Engineer: The target is a DUF1508 domain-containing protein from Cupriavidus: MLNLNTRTLFESLMYKDRHLKFDVVERTYGDWCWTYTIDGRTTFSSHGNSYPTRELAAIDAMDEALLRIDKNPV

The starting nanobody, numbered sequentially along its chain, is: EVQLVESGGRLVRTGGSLRLSCAASGFTSGINVYGWFRQAPGKEREVVAAISAKLGTTWHADSVKGRFTISRDNAKNTVYLQMNSLKPEDTAVYYCAADGIDRATGRMKIYWGQGTQVTVSS

Predicted complex (target, then binder):
Amino acid sequence: MLNLNTRTLFESLMYKDRHLKFDVVERTYGDWCWTYTIDGRTTFSSHGNSYPTRELAAIDAMDEALLRIDKNPV
Amino acid sequence: EVQLVESGGRLVRTGGSLRLSCAASGFTSGINVYGWFRQAPGKEREVVAAISAKLGTTWHADSVKGRFTISRDNAKNTVYLQMNSLKPEDTAVYYCAADGIDRATGRMKIYWGQGTQVTVSS
Repeated sequence: MLNLNTRTLFESLMYKDRHLKFDVVERTYGDWCWTYTIDGRTTFSSHGNSYPTRELAAIDAMDEALLRIDKNPV
Repeated sequence: EVQLVESGGRLVRTGGSLRLSCAASGFTSGINVYGWFRQAPGKEREVVAAISAKLGTTWHADSVKGRFTISRDNAKNTVYLQMNSLKPEDTAVYYCAADGIDRATGRMKIYWGQGTQVTVSS
């Protein structure tokens, strides 16, 4: 089980030798979204999804990124 | 219909422990994230802890880190908040929340429980 630190707008971590960089942004009050980049190359986003807090957006971004890397190992 | 029902809130002494439960029912689409929020009198509702539905990735607010632990039981569609070393400052109504996909718009929508009162006495 992983614990996410959401104190910064940009969080980075290594997962199975892949580098993840997260960006969680408030579009308007109470409307958060996310992106993440794998190995500085490929960027994914929450698209039109909306989250009520930074923390909920960050947790969903983390799940999505880890599941994607697990599907596409080296 | 979708419902989130909190239980377990009560009066406890400073230093005591309490476990909150949130039972989820009626979901017709996948839930992405659960959260525990709290609202003390005269204050804004704040997020206390969150857990991802698939991998169980957790987050805890700094004010409760080391004292509170969020967890889930997927077989029961239930999310828990274990609260240890309680302080008077933890007194609040605690709300369970879940983000799921709104079937009408295809967008994520937050669902809220009714709240459960936790009171920590000196």

Analyst: All structures here are predicted, and every binding outcome is computed from them rather than measured.

Engineer: What does p.Thr57Leu/p.Met108Leu do to the nanobody?

Analyst: Predicted affinity rises sharply, making this the best design so far. The start has no reliable placement on the target. Now Leu57 in CDR2 nestles against target Leu2, Ile59, Met62, Asp63 and Leu66, while Leu108 in CDR3 meets target Asn49 and Tyr51. Leucine plausibly suits the first, mostly hydrophobic patch better than small, polar threonine, though either change could drive the gain.

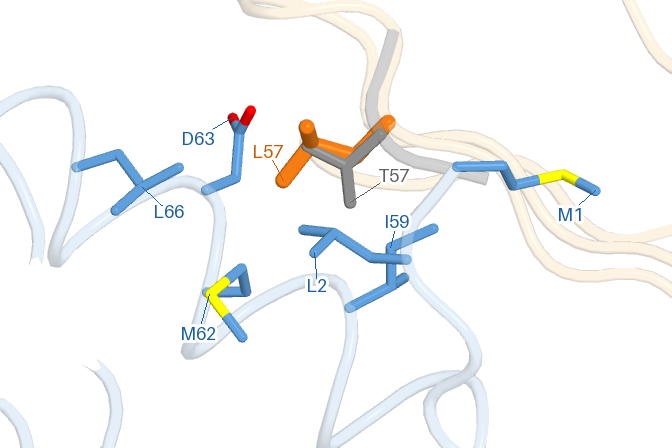
The p.Thr57Leu change beside target Leu2, Ile59, Met62 and Leu66, with the old side chain gray, the new one orange and target residues blue. Dashes in these pictures mark polar contacts in a single prediction; some don't hold up in repeat predictions, and the text doesn't count them.

Engineer: Building on that, how does p.Leu57Asp/p.Asp99Gly fare?

Analyst: It scores far below the best design so far, with no dependable binding mode. Aspartate would put a charge into the hydrophobic patch that binder Leu57 covers, and glycine removes the CDR3 side chain resting on target Tyr51. Either could hurt, and neither is kept.

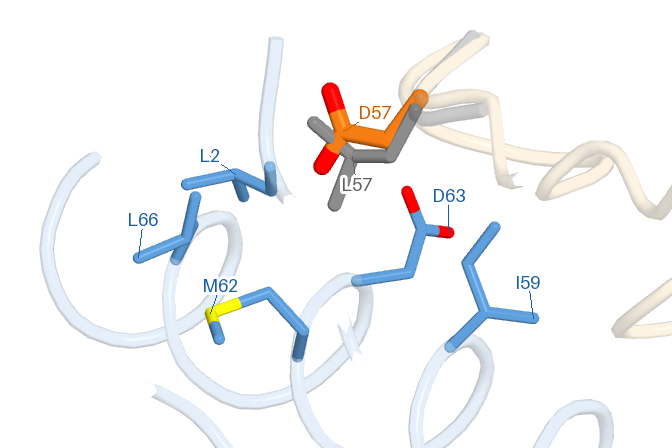
The p.Leu57Asp change laid onto the earlier pose, near target Leu2, Ile59, Met62 and Leu66.

Engineer: What about p.Ser52His/p.Leu55Phe?

Analyst: Predicted affinity falls steeply, and the placement becomes uncertain. In the best design so far, binder Ser52 hydrogen-bonds to target Asp63, while binder Leu55 lies along the helix at target Asp63, Leu66 and Leu67. The bulky rings may not fit where CDR2 approaches so closely.

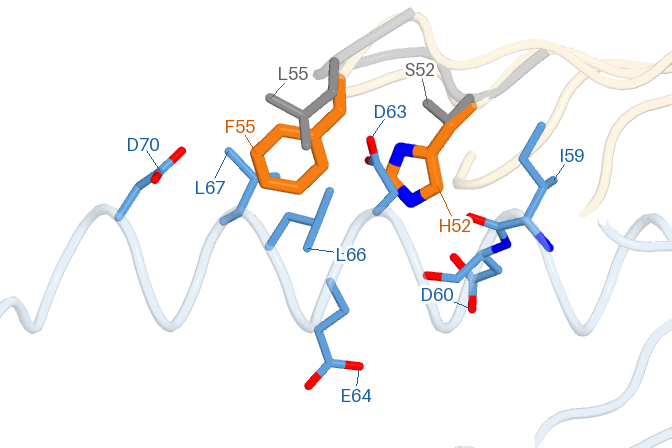
The p.Ser52His/p.Leu55Phe changes on the earlier pose, with target Asp63, Leu66 and Leu67.

Engineer: And p.Leu55Val/p.Ile110Tyr?

Analyst: This scores about level with the best design so far and is not carried forward. Binder Val55 keeps leucine's partners, including a backbone hydrogen bond to target Asp63. Binder Tyr110 retains target Tyr51 and Pro52 and reaches Leu56. Elsewhere, binder Arg107 meets target Gly48 as binder Asp99 leaves Tyr51. Both changed positions appear to allow some variation in size.

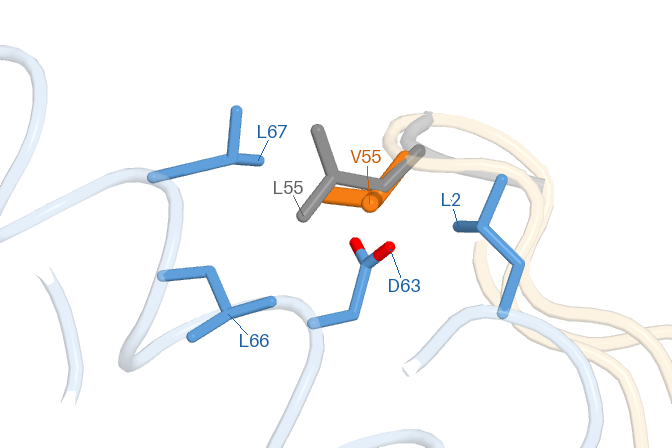
The p.Leu55Val change beside target Asp63, Leu66 and Leu67.

Engineer: How does p.Ile51Leu/p.Arg107Leu compare?

Analyst: It scores far below. Binder position 51 gives up a faint contact with target Ile59, and position 107, previously without a stable partner, only grazes target Asn49. Binder Asp99 and Trp112 also lose target Tyr51 and Pro52, respectively. These modest differences don't readily explain so large a drop.

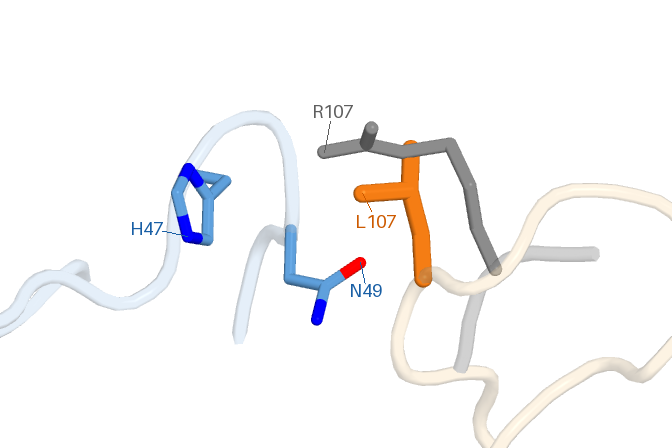
The p.Arg107Leu change near target His47 and Asn49, with the old binder laid onto the new pose.

Engineer: What happens with p.Ser52Val/p.Leu108Phe?

Analyst: There is a large fall in predicted affinity, and no convincing complex. Valine lacks the hydroxyl that binder Ser52 offers target Asp63, while phenylalanine may crowd the spot where binder Leu108 meets target Asn49 and Tyr51. Their effects can't be separated here.

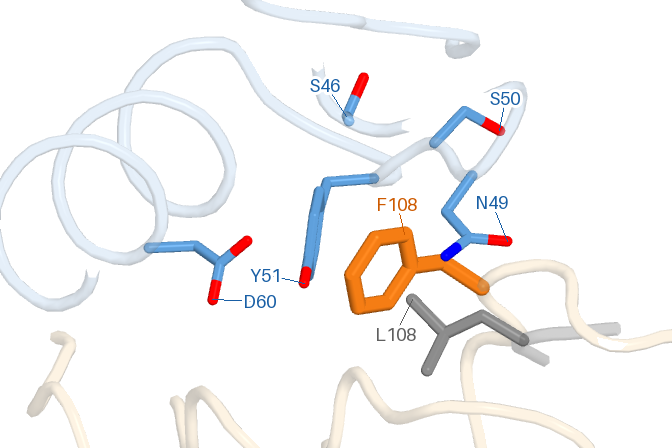
The p.Leu108Phe change superimposed on the earlier pose, near target Asn49 and Tyr51.

Engineer: What does p.Asn32Arg/p.Asp99Val give?

Analyst: It scores above the best design so far and takes its place. In CDR1, Asn32 only brushes target Asp60, whereas the longer, positive Arg32 lies against it and forms a salt bridge. Binder Val99 touches target Tyr51 as aspartate does, but offers the ring a nonpolar surface. Both changes may contribute.

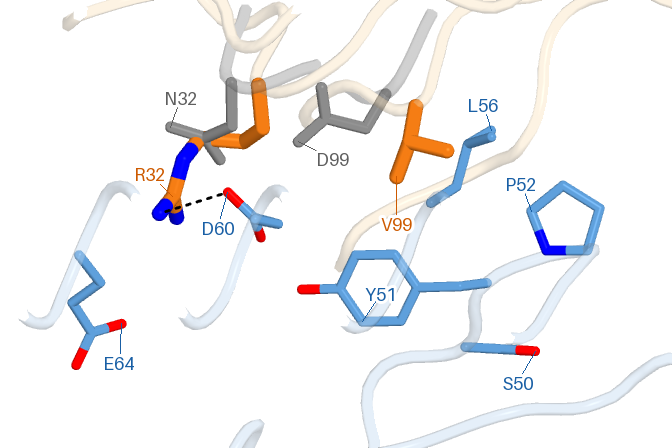
The p.Asn32Arg/p.Asp99Val changes with target Tyr51, Pro52 and Asp60.

Engineer: From there, what about p.Arg32Ser/p.Leu57Pro?

Analyst: Predicted affinity falls a long way, and the nanobody has no trustworthy placement. Serine cannot make binder Arg32's salt bridge to target Asp60. Proline would cover less of the hydrophobic patch than binder Leu57 and could distort the CDR2 backbone.

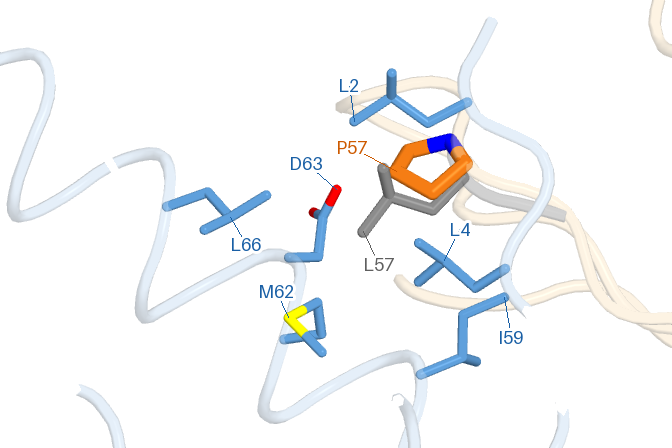
The p.Leu57Pro change laid onto the earlier pose, near target Leu2, Leu4, Ile59 and Met62.

Engineer: And p.Ser52Ile/p.Leu57Phe?

Analyst: That design scores far below the best so far, again without a reliable complex. Binder Ser52 sits against target Ile59 and hydrogen-bonds to Asp63, whereas isoleucine adds bulk and has no hydroxyl. Phenylalanine keeps binder position 57 hydrophobic but alters its shape. The earlier Ser52 replacements cast suspicion on isoleucine, although each comes with another change.

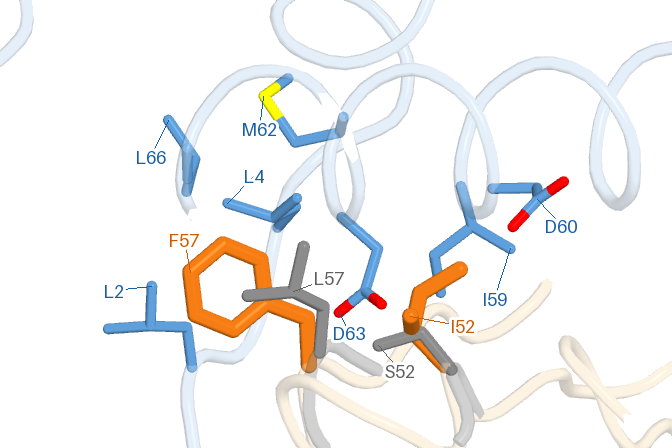
The p.Ser52Ile/p.Leu57Phe changes on the earlier pose, with target Ile59, Met62, Asp63 and Leu66.

Engineer: How does p.Lys54Arg/p.Ile110Thr do?

Analyst: Predicted affinity rises, and this becomes the best design so far. Binder Lys54 leans on target Leu67. Arginine keeps that contact and adds salt bridges to target Asp60 and Asp63, its broad guanidinium group suiting acids a helical turn apart. Binder Thr110 touches target Pro52 just as isoleucine does, so the contacts point toward arginine, though its effect isn't isolated.

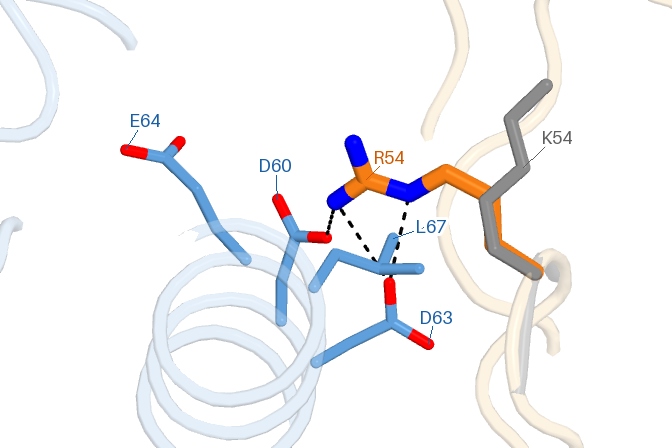
The p.Lys54Arg change beside target Asp60, Asp63 and Leu67.

Engineer: With those included, what does p.Val33Tyr/p.Leu57Ile do?

Analyst: It scores far below. Binder Tyr33 keeps target Leu56 and Asp60 but trades Ile59 for Tyr51, and binder Ile57 loses target Leu4 and Leu66. Binder Phe37, Val47 and Ala50 also lose target Thr53, Glu55 and Ile59, respectively. The larger ring, or isoleucine's branching near the backbone, may shift how the whole surface seats.

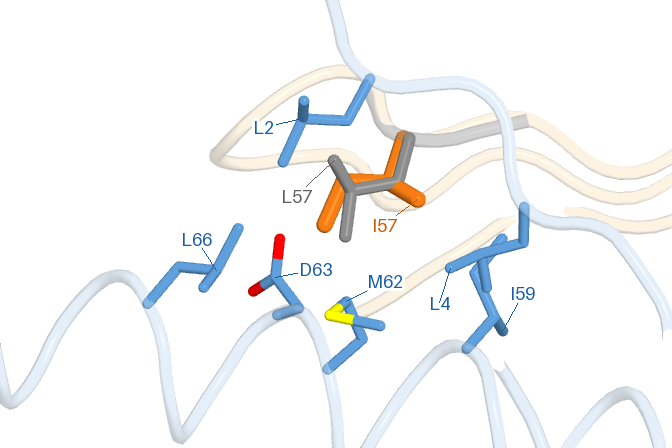
The p.Leu57Ile change among target Leu2, Leu4, Ile59, Met62 and Leu66.

Engineer: What comes of p.Arg32Tyr/p.Leu55Ala?

Analyst: Predicted affinity falls. Binder Tyr32 hydrogen-bonds to target His47 and still touches Asp60, but the salt bridge is gone. Binder Ala55 keeps the backbone bond to target Asp63 yet no longer reaches Leu66. Among other shifts, CDR3 loses hydrogen bonds to target Gly48 and Asn49 and gains one to Ser50. The new contacts apparently don't repay the lost charge pairing and hydrophobic cover.

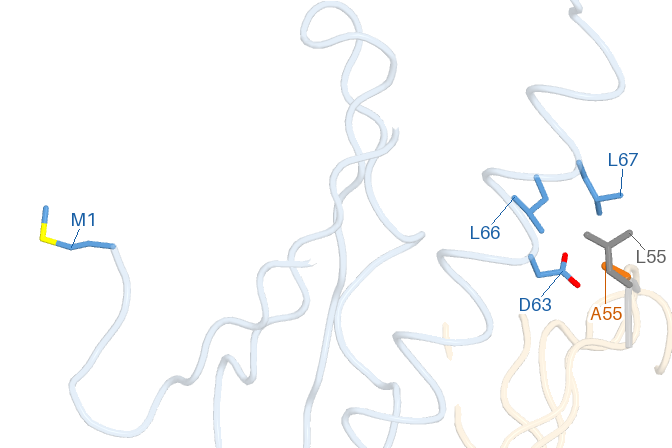
The p.Leu55Ala change near target Asp63, Leu66 and Leu67.

Engineer: How about p.Leu55Ile/p.Leu57Phe?

Analyst: Predicted affinity holds about steady, so both leucines stay. Binder Ile55 preserves leucine's contacts, and Phe57 covers the same patch except target Ile59 and Asp63's contact with binder Ser52 loosens. Binder Arg54 gains a salt bridge to target Glu64, perhaps offsetting small packing losses. Since phenylalanine is tolerated here, p.Ser52Ile looks the likelier cause of the drop in their earlier pairing.

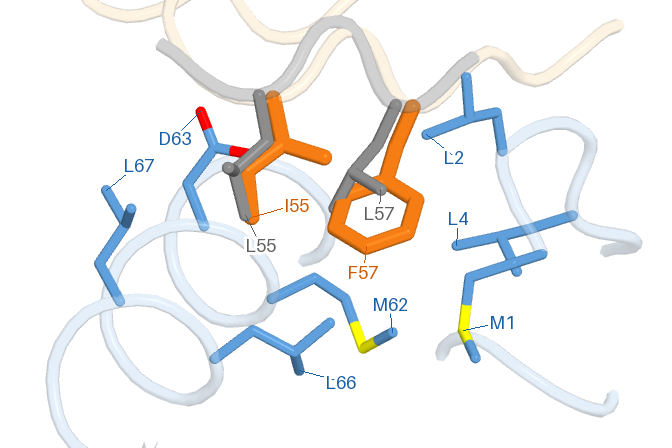
The p.Leu55Ile/p.Leu57Phe changes with target Leu2, Leu4, Met62, Leu66 and Leu67.

Engineer: What does p.Ala53Tyr/p.Trp59Tyr do?

Analyst: It scores roughly even, and the best design so far stands. Binder Ala53 only skims target Asp63, and tyrosine there finds no lasting partner. Binder Tyr59 retains target Asn5 and Glu55 but lacks tryptophan's contact with Leu9 and hydrogen bond to Thr6, which suggests those are dispensable.

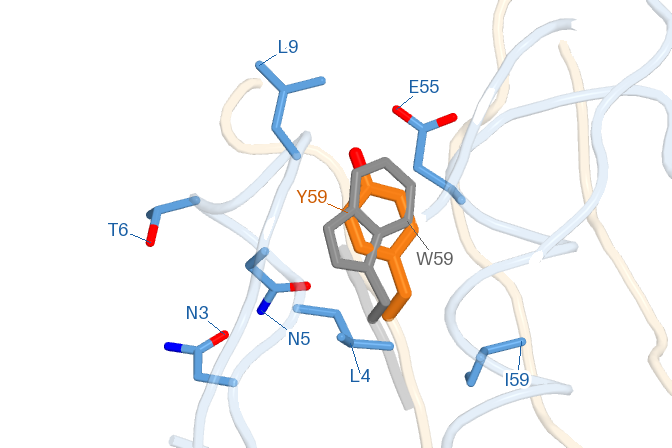
The p.Trp59Tyr change beside target Asn5, Thr6, Leu9 and Glu55.

Engineer: And p.Thr58Val/p.Arg107His?

Analyst: Predicted affinity is essentially unchanged, and neither is adopted. Binder Thr58 pairs backbone to backbone with target Leu2 and Leu4, while its hydroxyl bonds to Leu2 and Asn3. Valine keeps the backbone pairing and rests against target Met1 and Asn3. Binder His107 loses arginine's hydrogen bond to the target Gly48 backbone and just brushes Asn49. These side-chain bonds seem to add little.

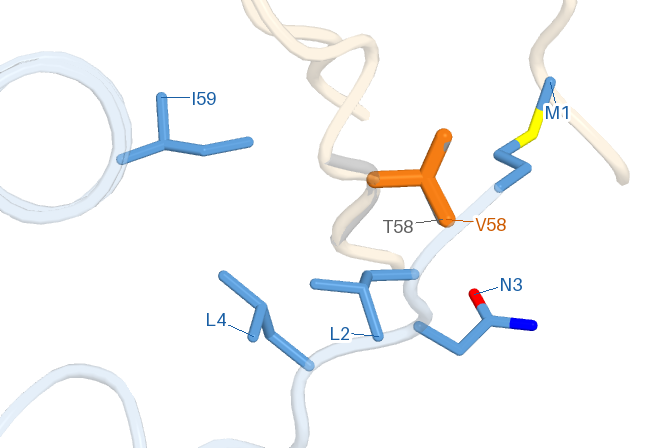
The p.Thr58Val change alongside target Met1, Leu2, Asn3 and Leu4.

Engineer: What about p.Thr58Ser/p.Arg107Val?

Analyst: It scores on a par with the best design so far, which stays. Binder Ser58 has only faint contacts with target Met1, Leu2, Leu4 and Ile59 in place of threonine's hydrogen bonds. Binder Val107 grazes target Asn49 instead of bonding to Gly48, and binder Glu44 and Trp59 lose target Tyr29 and Asn5, respectively. The contacts don't explain why these losses cost so little.

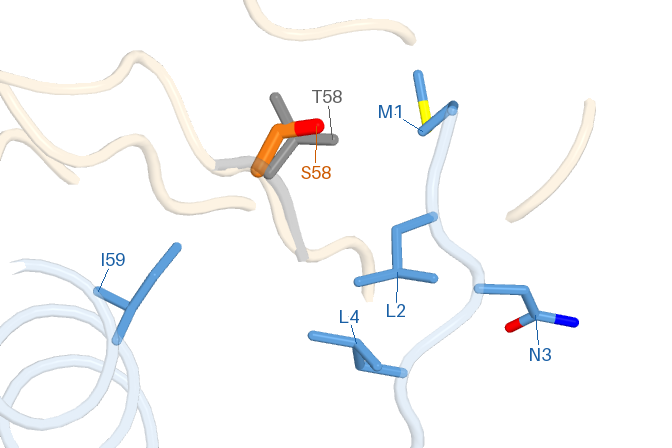
The p.Thr58Ser change near target Met1, Leu2, Asn3, Leu4 and Ile59.

Engineer: Which design is best overall?

Analyst: The one carrying p.Asn32Arg/p.Lys54Arg/p.Thr57Leu/p.Asp99Val/p.Met108Leu/p.Ile110Thr. It scores far above the start and has a confidently predicted interface.

Its sequence is: EVQLVESGGRLVRTGGSLRLSCAASGFTSGIRVYGWFRQAPGKEREVVAAISARLGLTWHADSVKGRFTISRDNAKNTVYLQMNSLKPEDTAVYYCAAVGIDRATGRLKTYWGQGTQVTVSS

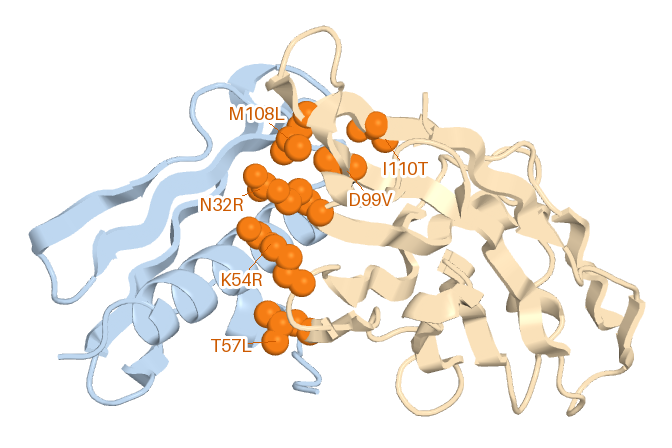
The whole final complex, with the target pale blue, the binder pale orange and side chains that differ from the start as orange spheres.

Engineer: What does this target want from a binder?

Analyst: The predictions favor hydrophobic cover beside positive charge, though paired changes make each position's role an inference. In CDR2, leucine at 57 fills the patch between the target's N-terminus and its helix at Ile59, Met62 and Leu66, and phenylalanine can be tolerated. Leucine, isoleucine or valine at binder position 55 covers target Leu66 and Leu67. Binder Arg32 and Arg54 pair with target Asp60, while Arg54 and the small, polar Ser52 engage target Asp63. In CDR3, nonpolar Val99 and Leu108 rest on target Tyr51. Binder positions 53, 58, 59 and 110 appear more forgiving.

The predictions disfavor designs with larger residues at binder position 52, or with aspartate or proline at 57. They also suggest caution about losing Arg32, trimming Leu55 to alanine, or putting aromatic rings at 33, 55 or 108. Even swaps between leucine and isoleucine, at 51 and 57, accompany large falls in predicted affinity, so shape may matter as much as hydrophobicity.